An arginine sits one place from the C-terminus of the target, the ribonuclease VapC9 from Euryarchaeota, ending a strand of mixed charged and hydrophobic residues.

Target sequence: MASYRDGRPDRVTVLIDANALMAQLQFRIDIFAELTECIGAFEPVLLDCVRDELRGLAASHGKEGSSARSALMLAERCTLAETGLFRGSVDEKILYYASTHGCMVFTNDRDLRTILLAQGIPVISLAGKQRLEVYRN

Starting minibinder sequence: GEEEIKEEAKEIARNIVNYLARPKSPKTERKIKRLAEELKKLREENPEILKGVEHRARIIITDKKEAEILSSAGFQVKQEGENTYLVKKLKFQ

Here is the predicted structure of the unmutated complex.
Amino acid sequence: MASYRDGRPDRVTVLIDANALMAQLQFRIDIFAELTECIGAFEPVLLDCVRDELRGLAASHGKEGSSARSALMLAERCTLAETGLFRGSVDEKILYYASTHGCMVFTNDRDLRTILLAQGIPVISLAGKQRLEVYRN
Amino acid sequence: GEEEIKEEAKEIARNIVNYLARPKSPKTERKIKRLAEELKKLREENPEILKGVEHRARIIITDKKEAEILSSAGFQVKQEGENTYLVKKLKFQ
């Protein structure tokens, strides 16, 4: 083994949005494998409000419901984080959590990405069908 | 061996991308710079072994000095705007 171990980073925390988890079925991509290939070791985190959003979507028929049910299975691989007393929309909770915990956010929502980047929060998004891109100001 | 050197280069590249995925700070900037220098040295010491080695990346950054450091380490960097740089895959020639 090389002696290069003091430069190895701790795992980056990745807060995963509902649409990012749903992308696995929608685009037939292993999102955890792609994250590992892109950024190496990471800790996947799911907010309780995002899980609740997925549960609501999972009740619907059609492709959205199927994608949400698939996303809920993937959610079991994430660390669940509670947003506590913070009030706001799901997007506002994501912004608050990421800004206070120093994590990046995996979301495919362009509007949320713009807001996160303006606050100095790095974002990862699906580009095309099979590729992740990292955005950082 | 040869495969171990290739894996070391890819590991350094993954670590650089990992630090780029974090909020910008003086600590992460120092780490990126150190890793970029180590990758450059590894490439210089093993040019035939590392020829053609790739690591996937696609990162939008706004720091010119950081873009220059990444370019010197082997990442393909394209200026997309006044203060916007697309950092593309690592590819050793």

All structures, and all gains, losses and neutral effects described here, were computed rather than measured. The starting binder could not be placed reliably on the target.

## Step 1: E11A

The E11A form of the binder was predicted to grip the target about as tightly as the start, and was not kept. The new alanine, in the first helix, made no lasting target contact.

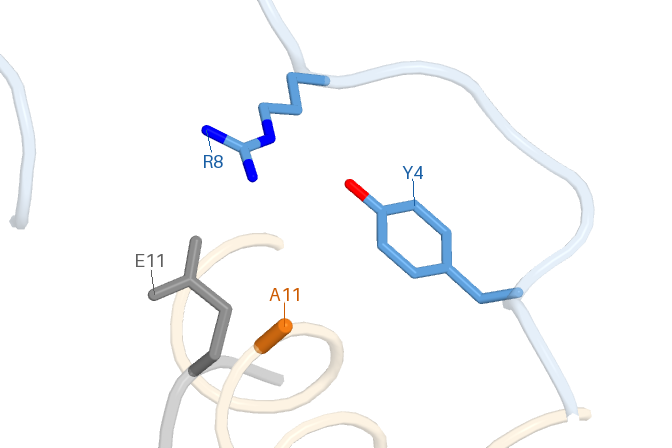
E11A with target Tyr4 and Arg8, the old side chain in gray, the new in orange and target residues in blue. These views use one predicted model apiece and draw its polar contacts as dashes; a bond that most other predictions lack is treated as absent in the text.

## Step 2: R22Y

Swapped into the starting design, R22Y impaired predicted binding and was dropped. Neither version of this binder loop gave a dependable pose, so contacts could not explain the loss.

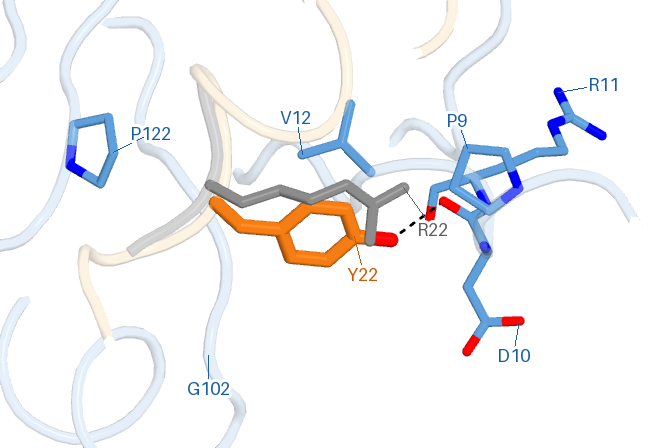
R22Y with target Asp10, Val12, Gly102 and Pro122.

## Step 3: I12L/R56K

With I12L/R56K, predicted binding went up, making this the best design so far. A defined pose emerged, in which binder loop residue Lys56 formed a salt bridge with target Glu34, while Leu12 in the first helix had no stable partner. Neither edit was tested alone.

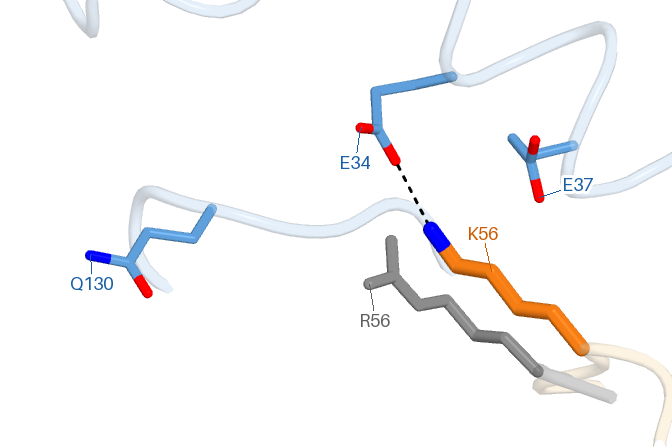
R56K with target Glu34, Glu37 and Gln130.

## Step 4: I61L

For I61L, modelled binding improved greatly over the best design so far, and the edit was carried forward. In the binder's second strand, Ile61 had only grazed target Arg136, whereas leucine packed against it. Branching farther from the backbone probably suited the arginine's long side chain. Binder Arg14, Lys24 and His55 also gained contacts, although Pro23 and Glu29 lost theirs.

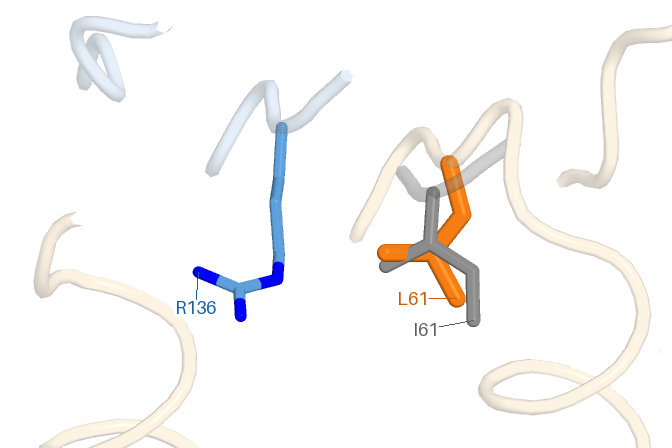
I61L with target Arg136.

## Step 5: K56E/R58Q

The K56E/R58Q form was predicted to hold the target less tightly and was discarded. Binder Lys56 had by now only brushed target Arg131, and glutamate found no steady partner. In the second strand, Gln58 kept the backbone hydrogen bond to target Val134 but lay against Glu133 instead of Arg131. Binder His55 and Ala57 lost contacts with target Cys38.

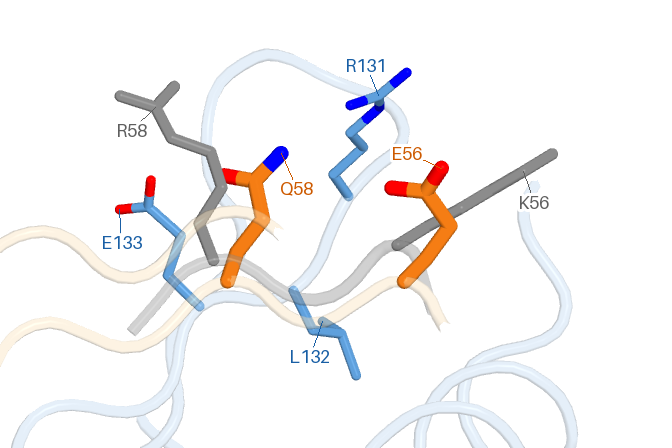
K56E/R58Q with target Arg131, Leu132 and Glu133.

## Step 6: R22M

Introduced into the best design so far, R22M weakened computed binding and was not retained. Methionine preserved the loop's packing against target Val12 and its backbone hydrogen bond to Arg136, and also reached Asp10. The cost may have arisen in the binder's first helix, where Arg14, Val17 and Asn18 lost packing.

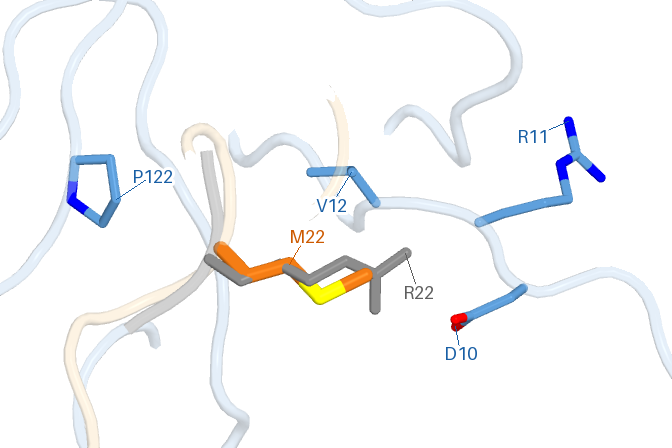
R22M with target Asp10, Arg11, Val12 and Pro122.

## Step 7: R22A/I60T

When R22A/I60T was made, predicted binding fell sharply, and the pair was rejected. Binder Ala22 kept its backbone bond but no longer reached target Val12. Binder Thr60 maintained the strand pairing and contact with target Tyr135, but hydrogen-bonded to Glu133 where isoleucine had packed. Both edits removed nonpolar surface, and either could have been responsible.

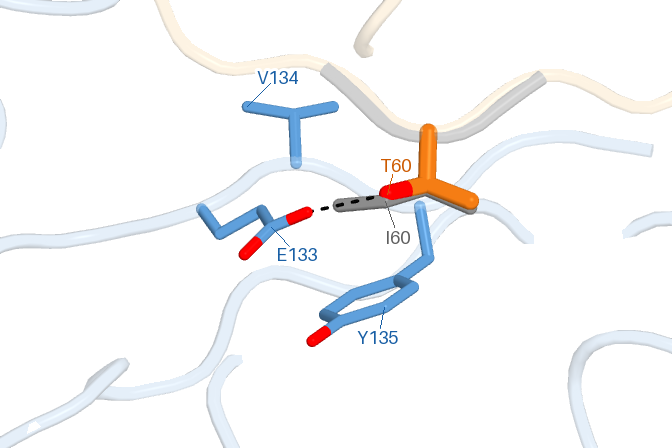
I60T with target Glu133, Val134 and Tyr135.

## Step 8: T62V

For T62V, modelled binding deteriorated severely, so threonine stayed. Just past the binder's second strand, Thr62 had made a backbone hydrogen bond with target Arg136 and a further bond to Asn137. Valine, similar in size but lacking the hydroxyl, held neither, and binder Arg58 lost its backbone bond to target Val134. The hydroxyl may therefore have helped secure the paired strands.

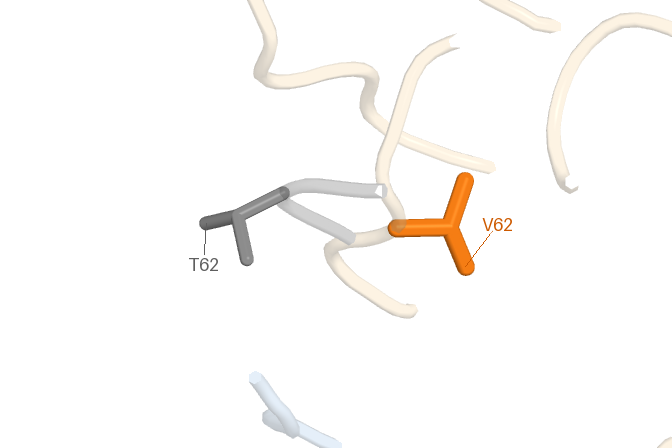
T62V, with the old binder laid onto the new pose and no target residue near enough to draw.

## Step 9: R58K/I59V

The R58K/I59V form had a weaker predicted grip and was set aside. Binder Lys58 traded an approach to like-charged target Arg131 for a salt bridge with Glu133, and Val59 still rested on target Val134. This apparently favorable exchange did not explain the decline, though binder His55 and Ala57 again lost contacts with target Cys38.

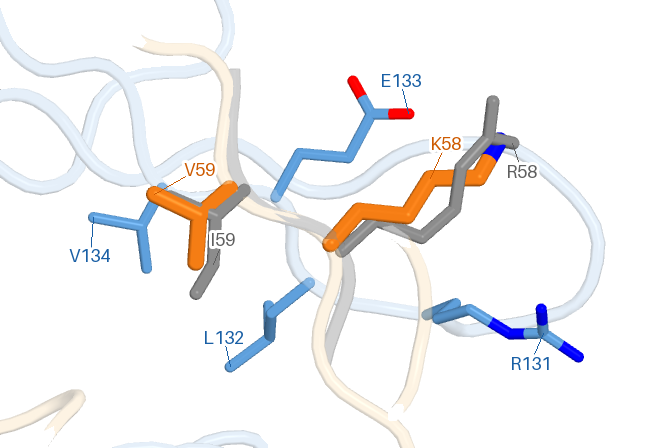
R58K/I59V with target Arg131, Leu132, Glu133 and Val134.

## Step 10: R14M/R58A

Swapped in together, R14M/R58A left predicted binding about the same and was not adopted. Binder Met14 packed against target Ile39 and Gly40 rather than Glu37 and Gly40, while binder Lys56 gained a salt bridge to that glutamate. Binder Ala58 kept only its backbone bond. Either both arginines were dispensable here, or the edits offset each other.

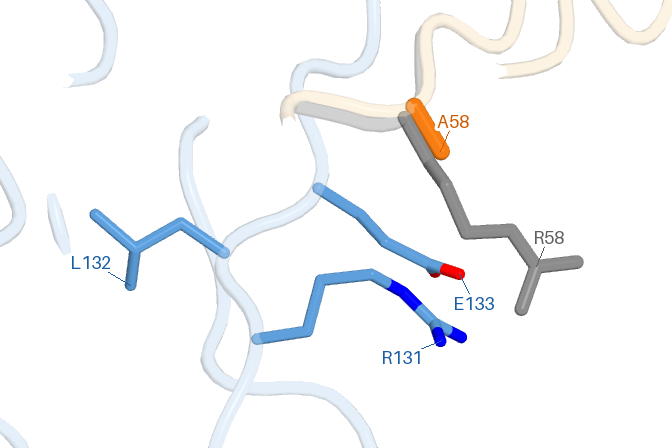
R58A with target Arg131, Leu132 and Glu133.

## Step 11: R22M/E66K

With R22M/E66K, computed binding dropped steeply, and the pair was discarded. Glu66, in the binder's third helix, had formed a salt bridge with target Arg136, and lysine put a like charge there instead. The pose shifted, and binder Met22 did not pack against target Val12. Because R22M alone had cost less, the charge reversal probably added to the damage.

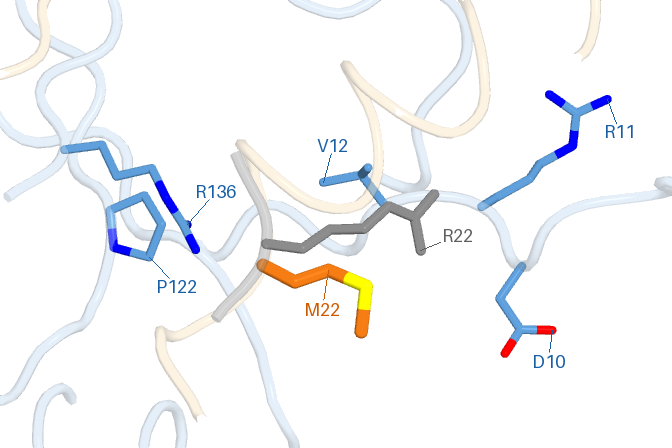
R22M with target Asp10, Arg11, Val12, Pro122 and Arg136.

## Step 12: R58G

For R58G, predicted binding deteriorated, and arginine was retained. Glycine preserved the backbone bond to target Val134 but gave up packing against Arg131. Since alanine had been tolerated alongside R14M, glycine's flexibility within a strand may have mattered more than the missing contact.

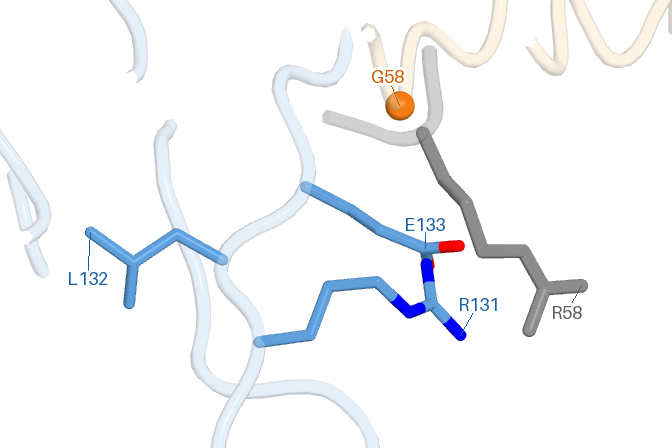
R58G with target Arg131, Leu132 and Glu133.

## Step 13: L20K

The L20K form was predicted to grip far less tightly and was rejected. Leu20, in the binder's first helix, had lain against target Arg136 and hydrogen-bonded to it through the backbone. With lysine no reliable pose remained, plausibly because a positive charge had replaced a nonpolar neighbor of that arginine.

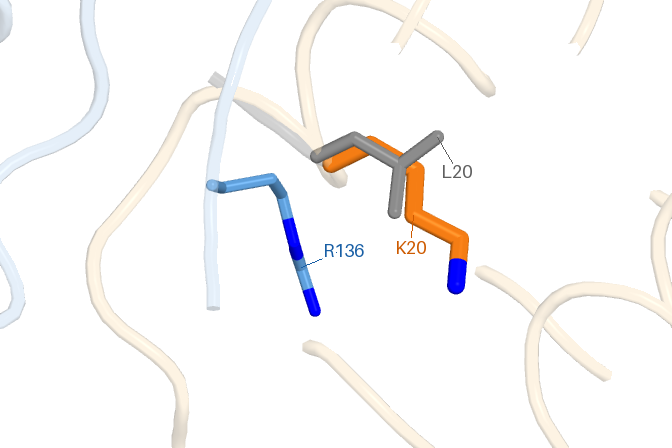
L20K with target Arg136.

## Step 14: R22E

Placed in the best design so far, R22E severely impaired modelled binding and was dropped. Binder Arg22 had engaged target Val12 and Arg136, whereas the glutamate variant could not be placed with confidence. Repulsion from target Asp10 may have contributed, but neutral replacements had also fared poorly, suggesting that arginine's charge or shape was itself useful.

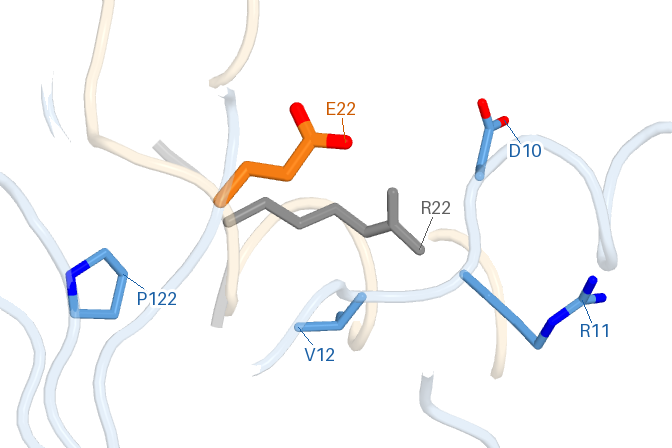
R22E with target Asp10, Arg11, Val12 and Pro122.

## Step 15: K89P

When K89P was made, predicted binding went up, and this became the best design so far. Lys89, in a loop near the binder's C-terminus, had made no persistent contact, and proline only skimmed target Arg131. Binder Val17 exchanged target Cys38 for Val134. So light a touch hardly explained the gain, though proline may have stiffened the loop.

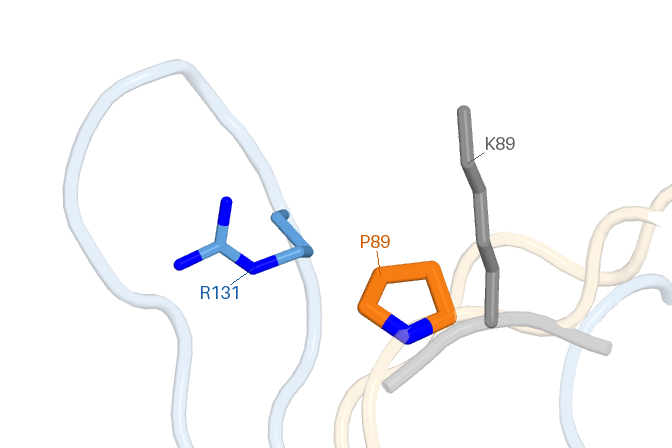
K89P with target Arg131.

## Step 16: E66W

For E66W, computed binding deteriorated greatly, so glutamate stayed. Binder Glu66 had both packed against target Arg136 and paired with its charge, while tryptophan scarcely met it. Together with the earlier lysine variant, this suggested that the position needed a negative charge that bulk could not replace.

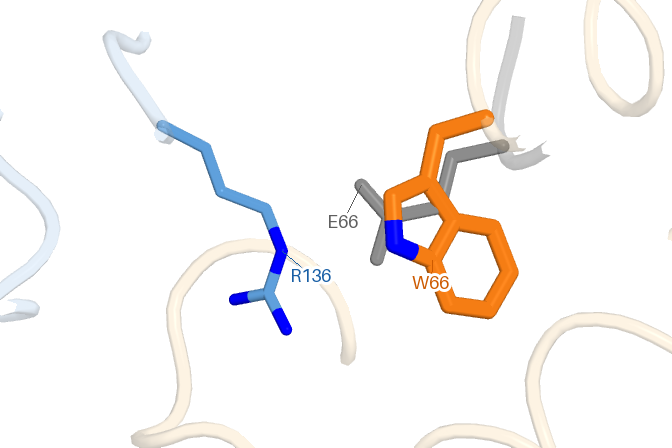
E66W with target Arg136.

## Step 17: P89F

The P89F form was predicted to hold the target much more loosely and was not kept. Phenylalanine lost proline's faint contact with target Arg131, and binder Val17 and Ile59 came away from target Val134. As neither lysine nor phenylalanine engaged the target steadily, an indirect effect on binder shape seemed likely.

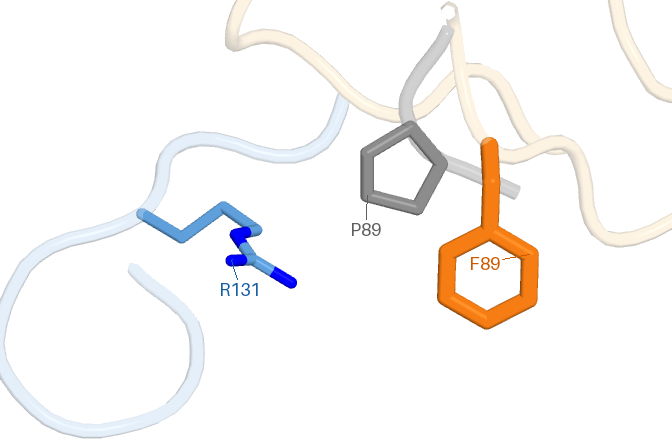
P89F with target Arg131.

## Step 18: R58N

Swapped into the best design so far, R58N reduced predicted binding and was discarded. In this design, binder Arg58 formed a salt bridge with target Glu133. Asparagine kept the backbone bonds to target Leu132 and Val134 but replaced the bridge with a hydrogen bond. That loss may have outweighed relief from the like charge of target Arg131.

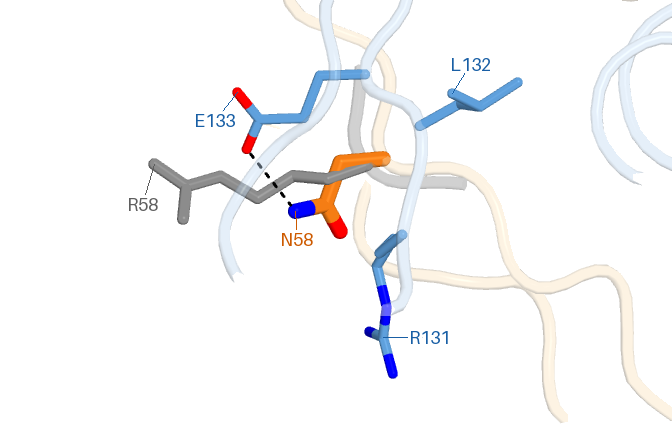
R58N with target Arg131, Leu132 and Glu133.

## Step 19: I60L

With I60L, modelled binding went down, and isoleucine was retained. Leucine preserved the backbone bonds and packing against target Tyr135 but lost Glu133, and binder Arg14 lost its salt bridge to target Glu37. Isoleucine's combination of a strand-favoring branch and nonpolar bulk probably mattered, as threonine and leucine each offered only one of these.

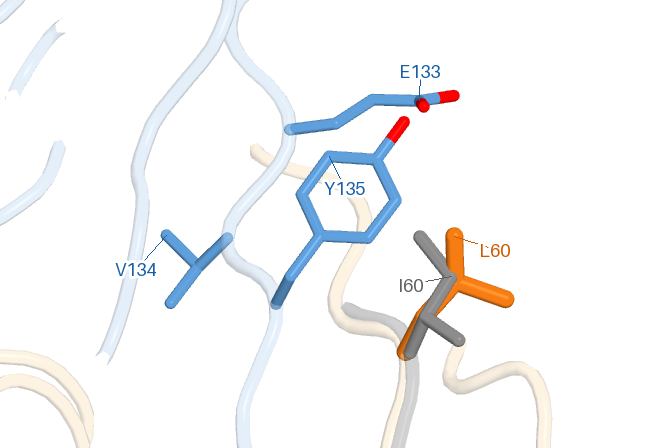
I60L with target Glu133, Val134 and Tyr135.

## The final design and the target's preferences

The best design overall came from step 15 and carried I12L/R56K/I61L/K89P. It was predicted to bind far better than the start, with a confidently modelled interface.

Final sequence: GEEEIKEEAKELARNIVNYLARPKSPKTERKIKRLAEELKKLREENPEILKGVEHKARIILTDKKEAEILSSAGFQVKQEGENTYLVKPLKFQ

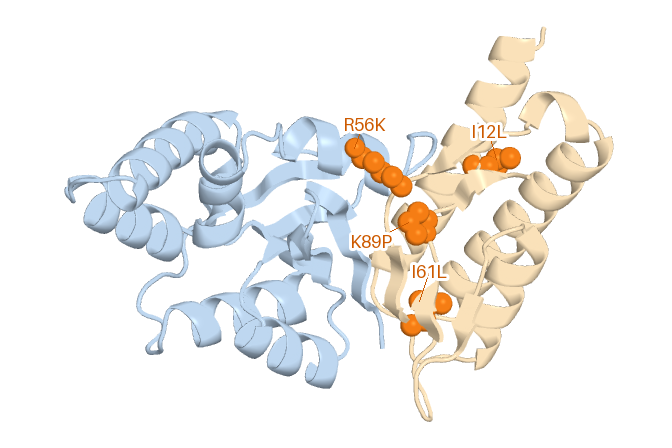
The final complex, with the target in pale blue, the binder in pale orange and side chains differing from the start as orange spheres.

The predictions favored a binder that paired its backbone, at positions 58, 60 and 62, with target Leu132, Val134 and Arg136. They also favored surrounding target Arg136 with leucines at binder positions 20 and 61 and a glutamate at 66. Along the binder's pairing segment, they preferred isoleucine at 60 and a hydroxyl-bearing threonine at 62, and nothing tried surpassed arginine at 58. Beyond it, they favored arginine at 22 against target Val12 and proline at 89, while binder Arg14, His55 and Lys56 engaged the target helix bearing Glu34, Glu37 and Cys38.

The changes most strongly disfavored were positive charge beside target Arg136, loss of its salt bridge from position 66, and, in the binder, glutamate at 22, valine at 62, phenylalanine at 89 or trimming 22 and 60 together.